The target was a TetR family transcriptional regulator from Nonomuraea, possibly a single domain of it: MVPGLREELFEGMWQGVLAGGYAEGARWIAEQRELGRVQTGDPEATAAVLLSSLTYYPLLRLLIGHTPGDLEPERFLAAWVEHAAVTLGLPPAARP

The starting design was an 88-residue minibinder: MKRFLKHFARGLAKFLGADEEALEELEEVLEEVEKSEDDDEEDAEKVYEALKEIARRSKDDDDDDAKKEFVLIVAAGIVLFVALVASA

The site was largely helical. Binder helix 1 lay along the target between Leu5 and Gly25, while helix 4 ran from target Pro58 and Leu62, past Leu77 and Trp80, to Trp28 and Arg37. All structures were computer models, and effects on binding were predicted from them, not measured. Each design mutated the best binder so far, called the template.

## Design 1: Ala75→Gly and Phe81→Asn

In helix 4, Ala75 had no steady target contact, whereas Phe81 sat among target Trp28, Ile29, Leu50, Trp80, Ala84 and Leu88. The design ranked higher and became the template. Gly75 made no steady contact and Asn81 kept only Trp80, but binder Ile73 gained target Phe76 and binder Val82 gained Trp28. Removing the ring may have let the helix settle differently.

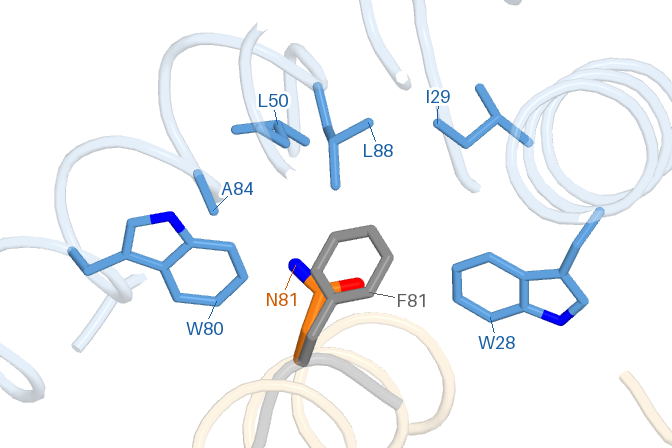
Phe81→Asn near target Trp28 and Trp80, with the old side chain gray, the new one orange and target residues blue. Dashes in these pictures mark polar contacts in a single prediction; the text goes by what most predictions agree on, which may be fewer bonds.

## Design 2: Phe70→Lys

Phe70, in helix 4, rested against target Thr55, Pro58 and Leu59. The predicted effect was strongly negative. The binder could not be placed reliably, probably because a charged side chain suited this largely nonpolar patch poorly.

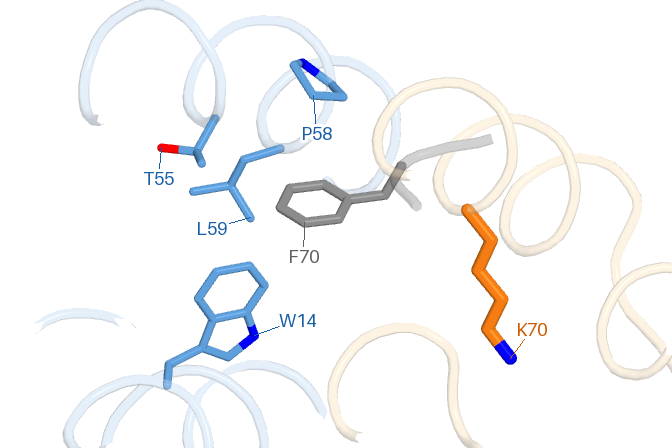
Phe70→Lys, overlaid on the template pose, beside target Thr55, Pro58 and Leu59.

## Design 3: Phe15→Asn

Phe15, in helix 1, contacted target Leu9 and Leu62. This design ranked far lower. No dependable binding mode emerged, suggesting that a small amide could not replace the ring against these leucines.

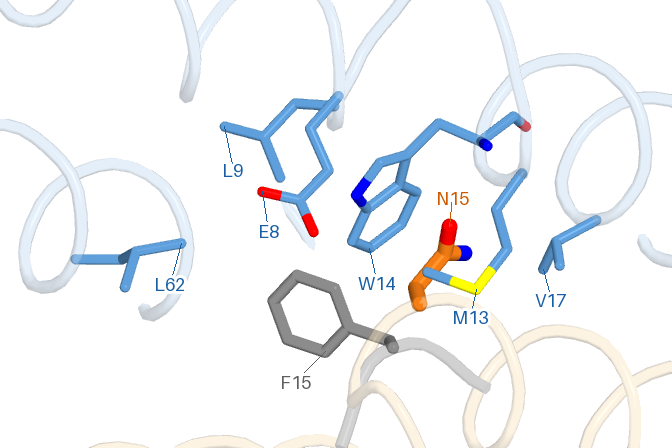
Phe15→Asn, overlaid on the template pose, near target Leu9 and Leu62.

## Design 4: Leu80→Arg

Leu80, in helix 4, touched target Val81. The mutation was predicted to strengthen binding and was carried forward. Arg80 kept that contact, reached target Leu77 and formed a salt bridge with target Glu74. Its long stem likely served the nonpolar surface while its charged tip paired with the acid.

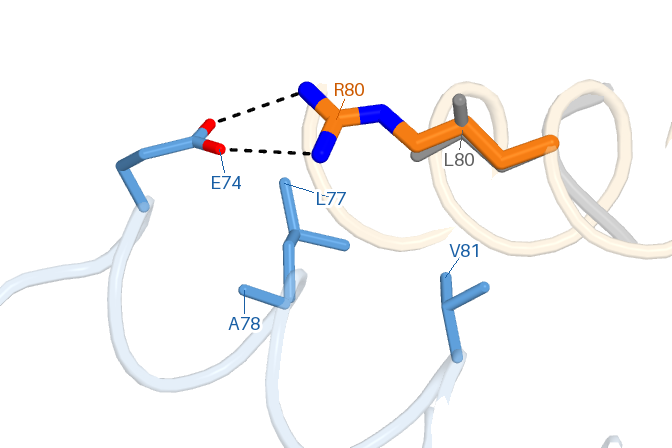
Leu80→Arg with target Glu74, Leu77 and Val81.

## Design 5: Arg3→Leu and Leu12→Ala

In helix 1, Arg3 formed a salt bridge with target Glu24 but lay near the like-charged target Arg27, and Leu12 met target Val17. The ranking was essentially unchanged, so the template stayed. Leu3 still touched Glu24, while Ala12 had no steady partner. Losing both an attraction and a repulsion at position 3 may have balanced out.

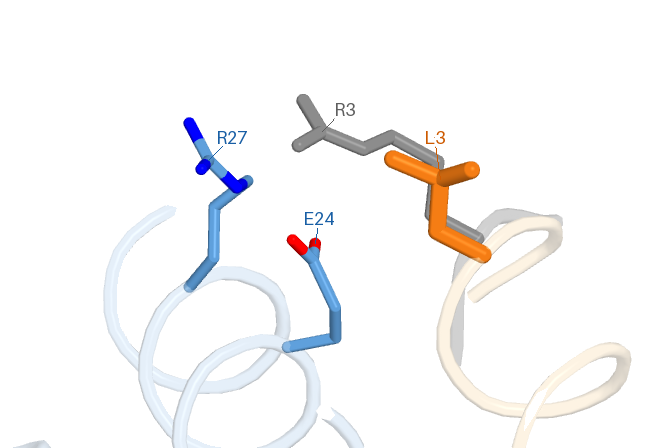
Arg3→Leu beside target Glu24 and Arg27.

## Design 6: Phe8→Val and Val74→Ala

Phe8 in helix 1 grazed target Val17, and Val74 in helix 4 lay against target Leu54 and Thr55. The predicted effect was about neutral, and neither mutation was kept. Val8 brushed target Gly21, and Ala74 held its partners only faintly. Neither position appeared to need its original bulk.

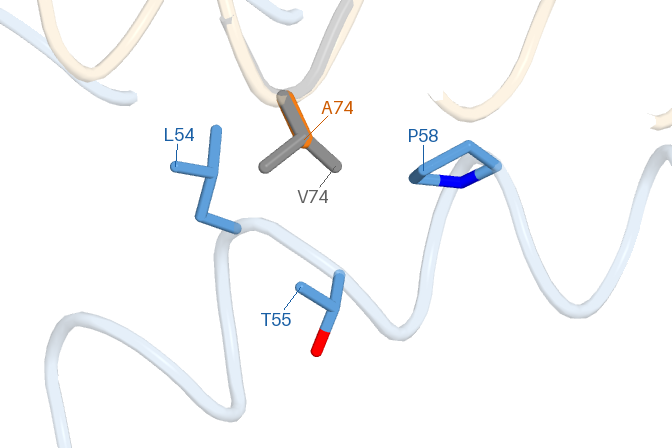
Val74→Ala next to target Leu54 and Thr55.

## Design 7: Ile73→Tyr and Leu84→Tyr

In helix 4, Ile73 nestled among target Tyr57, Pro58, Pro73, Phe76 and Leu77, and Leu84 met target Val81 and Pro96. The pair ranked far lower. Tyr73 kept its neighbors and hydrogen-bonded to the target backbone at Pro73 and Leu77; Tyr84 moved to target Ala85 and Leu90 and bonded to the Pro91 backbone. The contacts did not explain the drop, though fitting larger, more polar side chains may have been costly.

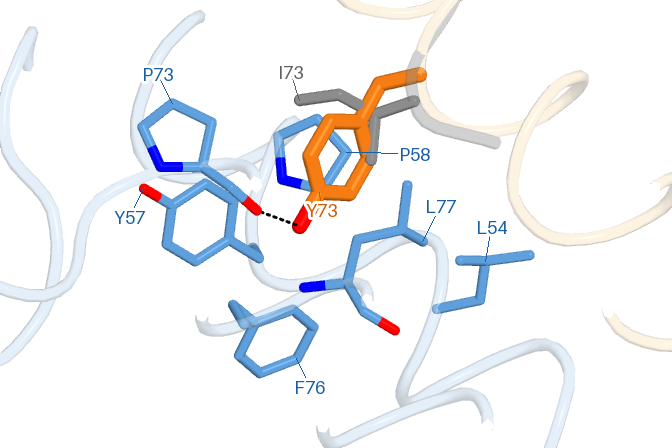
Ile73→Tyr among target Tyr57, Pro73, Phe76 and Leu77.

## Design 8: Ile73→Ala and Ile78→Phe

Ile73 occupied that same nonpolar pocket, and Ile78, further along helix 4, touched target Leu54. Binding was predicted to weaken greatly. The complex could not be modelled with confidence; an underfilled pocket, crowding by Phe78 or both could have been responsible.

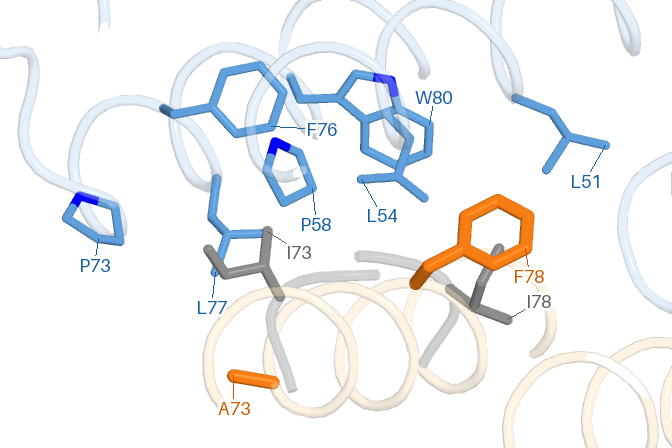
Ile73→Ala and Ile78→Phe, overlaid on the template pose, near target Leu54, Phe76 and Leu77.

## Design 9: Asn81→Phe

Asn81 contacted only target Trp80. Restoring the original phenylalanine, with Gly75 retained, had a strongly negative predicted effect. The ring regained target Trp28, Ile29, Leu50 and Leu88, but binder Phe70, Ile73 and Val74 lost target Thr55, Phe76 and Leu54, respectively. This isolated a benefit of Asn81 and suggested that bulk here disturbed the seating of helix 4.

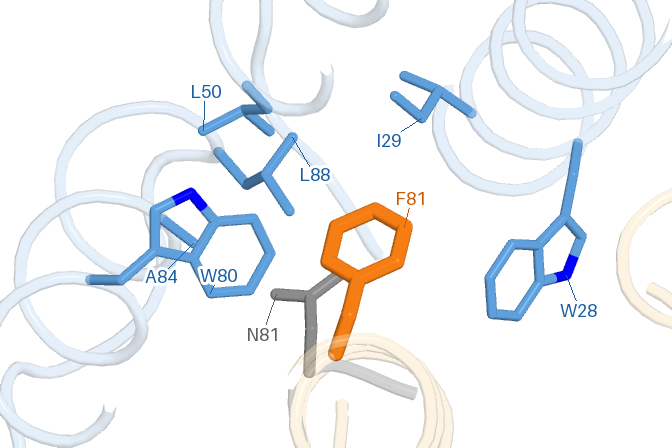
Asn81→Phe among target Trp28, Ile29, Leu50 and Trp80.

## Design 10: Leu12→Phe and Ala86→Pro

Leu12 lay against target Val17, and Ala86, late in helix 4, just reached target Arg37. The design ranked far below the template. Phe12 switched to target Met13, and the Pro86 backbone hydrogen-bonded to Arg37. Proline may have strained the helix, but the two effects were not separated.

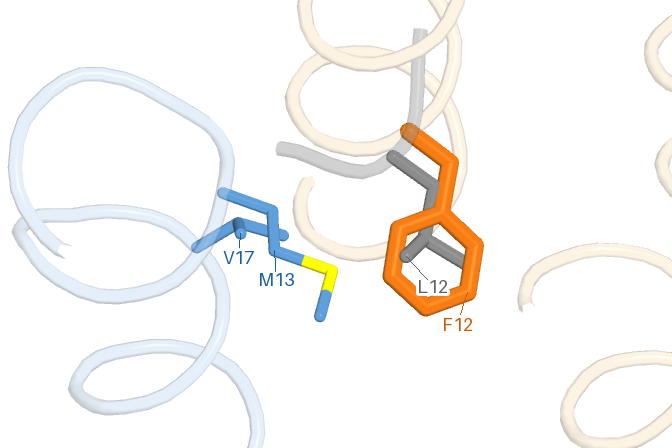
Leu12→Phe with target Met13 and Val17.

## Design 11: Leu12→Ile and Phe15→Tyr

Leu12 contacted target Val17, while Phe15 here met target Met13 and Leu62. Together the mutations were predicted to weaken binding sharply. The binder shifted: Tyr15 lay against target Val81, Ile12 had no steady partner, and helix 4 lost contacts with target Leu59 and Leu77. As with Asn15, a polar group may have been unwelcome, although Ile12 could have contributed.

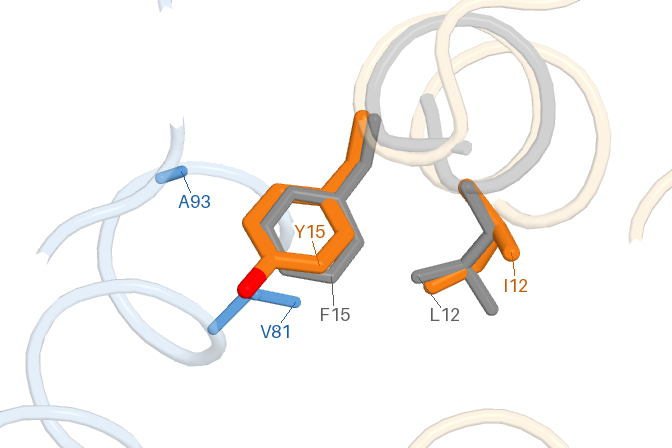
Phe15→Tyr and Leu12→Ile with target Val81 and Ala93, the old binder overlaid on the new pose.

## Design 12: Phe8→Ile and Lys14→Leu

In helix 1, Phe8 only skimmed target Val17, and Lys14 had no steady target contact. The predicted effect was positive, and both mutations entered the template. Ile8 lightly touched target Gly16 and Gly21, and Leu14 brushed target Gln15. Such faint contacts did not explain the gain.

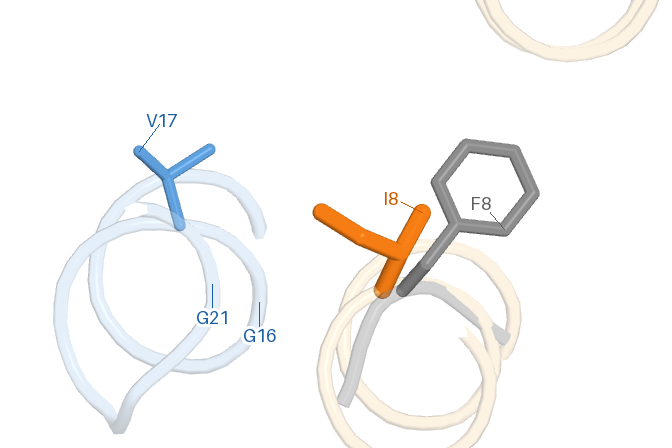
Phe8→Ile near target Gly16, Val17 and Gly21.

## Design 13: Phe70→Leu and Arg80→Ser

Phe70 covered target Met13, Thr55, Pro58 and Leu59, while Arg80 engaged target Glu74, Leu77 and Val81. The design ranked lower. Leu70 kept only Pro58 and Leu59, and Ser80 only Val81. Reduced nonpolar coverage and the missing salt bridge were both plausible causes.

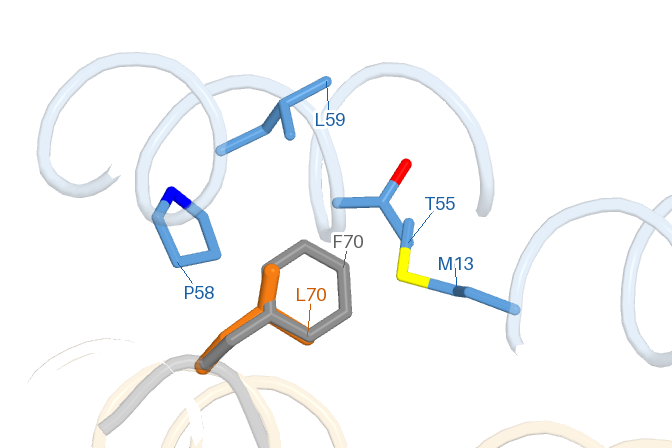
Phe70→Leu with target Met13, Thr55, Pro58 and Leu59.

## Design 14: Leu14→Ile and Ala88→Pro

Leu14 grazed target Gln15, and the terminal Ala88 rested on target Arg37 and Pro91. The predicted effect was negative. Neither new residue held a steady contact, and either loss may have mattered.

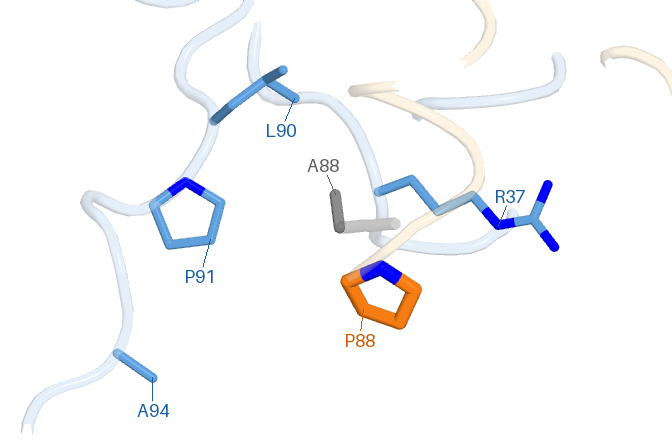
Ala88→Pro near target Arg37 and Pro91.

## Design 15: Asp63→Leu

Asp63, in helix 4, made marginal contact with target Val2. Replacing it was predicted to weaken binding. Leu63 sat more fully against Val2, so the contacts offered no explanation; the aspartate may have helped stabilize the start of its helix.

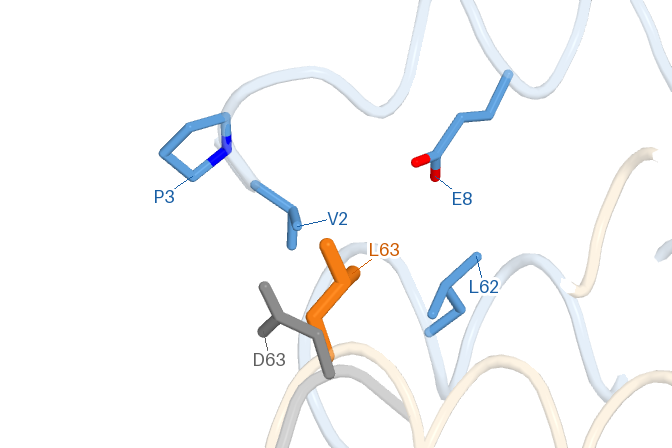
Asp63→Leu beside target Val2 and Pro3.

## Design 16: Lys67→Tyr and Ala86→Pro

In helix 4, Lys67 formed a salt bridge with target Glu8, and Ala86 brushed target Arg37. This pair ranked far lower. Tyr67 met target Arg6, Leu9 and Leu62 and hydrogen-bonded to the Gly4 and Arg6 backbone. Pro86 again bonded to Arg37, but binder Val82, Val85 and Ala88 lost contacts. The broken salt bridge, a distorted helix end or both may have outweighed the additions.

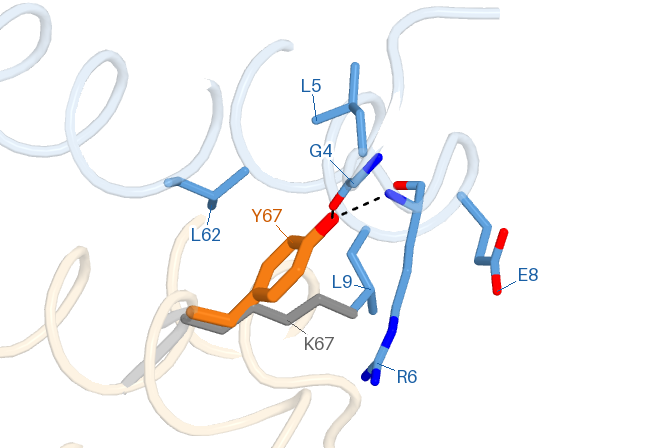
Lys67→Tyr with target Gly4, Arg6, Glu8 and Leu9.

## Design 17: Phe70→Trp and Ile78→Lys

Phe70 filled the patch around target Pro58 and Leu59, while Ile78 lightly touched target Leu54. A large negative effect was predicted. No reliable placement was found, perhaps because tryptophan was too large or lysine brought charge into nonpolar surroundings.

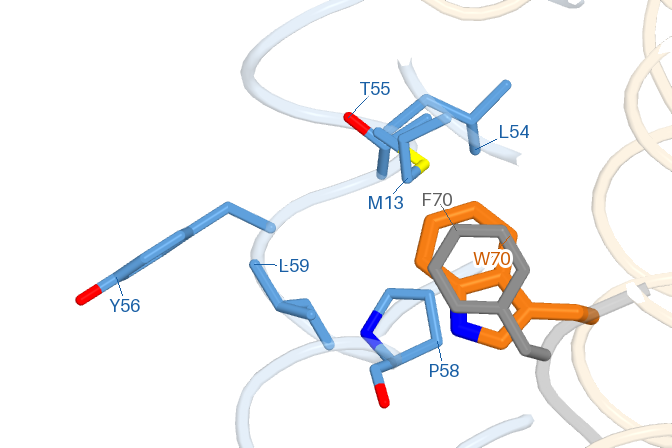
Phe70→Trp, overlaid on the template pose, near target Met13, Pro58 and Leu59.

## Design 18: Phe4→Tyr and Phe70→Met

Phe4, in helix 1, lay over target Gly21, Glu24, Gly25 and Leu51, and Phe70 spanned target Met13, Thr55, Pro58 and Leu59. The design ranked much lower. Tyr4 traded Gly21 for target Trp28, and Met70 lost Met13 and Thr55. That loss echoed Leu70 and may have contributed, though neither mutation was tested alone.

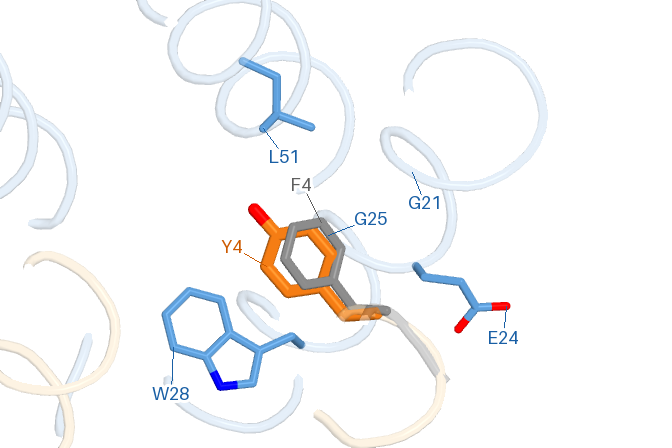
Phe4→Tyr with target Gly21, Gly25, Trp28 and Leu51.

## The final design and the target's preferences

Design 12 was the best overall. It carried Phe8→Ile, Lys14→Leu, Ala75→Gly, Leu80→Arg and Phe81→Asn, ranked far above the start and had a confidently predicted interface.

Its sequence was: MKRFLKHIARGLALFLGADEEALEELEEVLEEVEKSEDDDEEDAEKVYEALKEIARRSKDDDDDDAKKEFVLIVGAGIVRNVALVASA

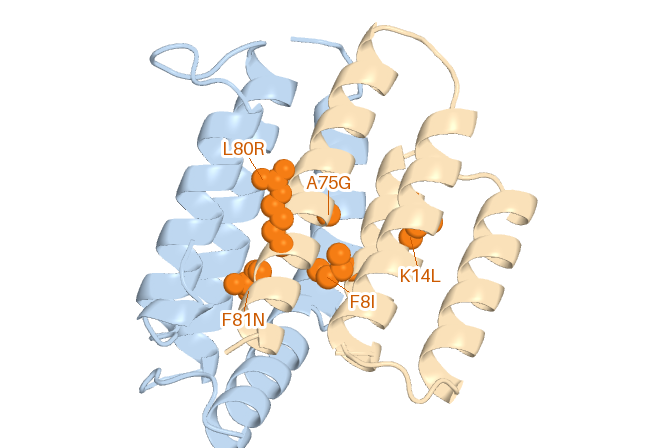
The final complex, with the target pale blue, the binder pale orange and side chains that differ from the start as orange spheres.

The predictions favored closely fitted nonpolar anchors on the binder: Phe15 against target Leu9 and Leu62, Phe70 against target Pro58 and Leu59, and probably Ile73 beside target Phe76 and Leu77. They preferred arginine at binder position 80, reaching target Glu74, and asparagine over phenylalanine at 81, despite the ring's wider contacts. Paired mutations gave less direct support for keeping binder Phe4 and the salt bridge from Lys67 to target Glu8. Binder positions 3, 8 and 74 appeared more tolerant, and Ile8 with Leu14 was favored as a pair.

The predictions argued against polar replacements at binder positions 15 and 70 and, less certainly, against resizing 70 or 73 or placing proline near the C-terminus. Added contacts and hydrogen bonds did not by themselves raise the ranking; keeping the anchors seated appeared to matter more.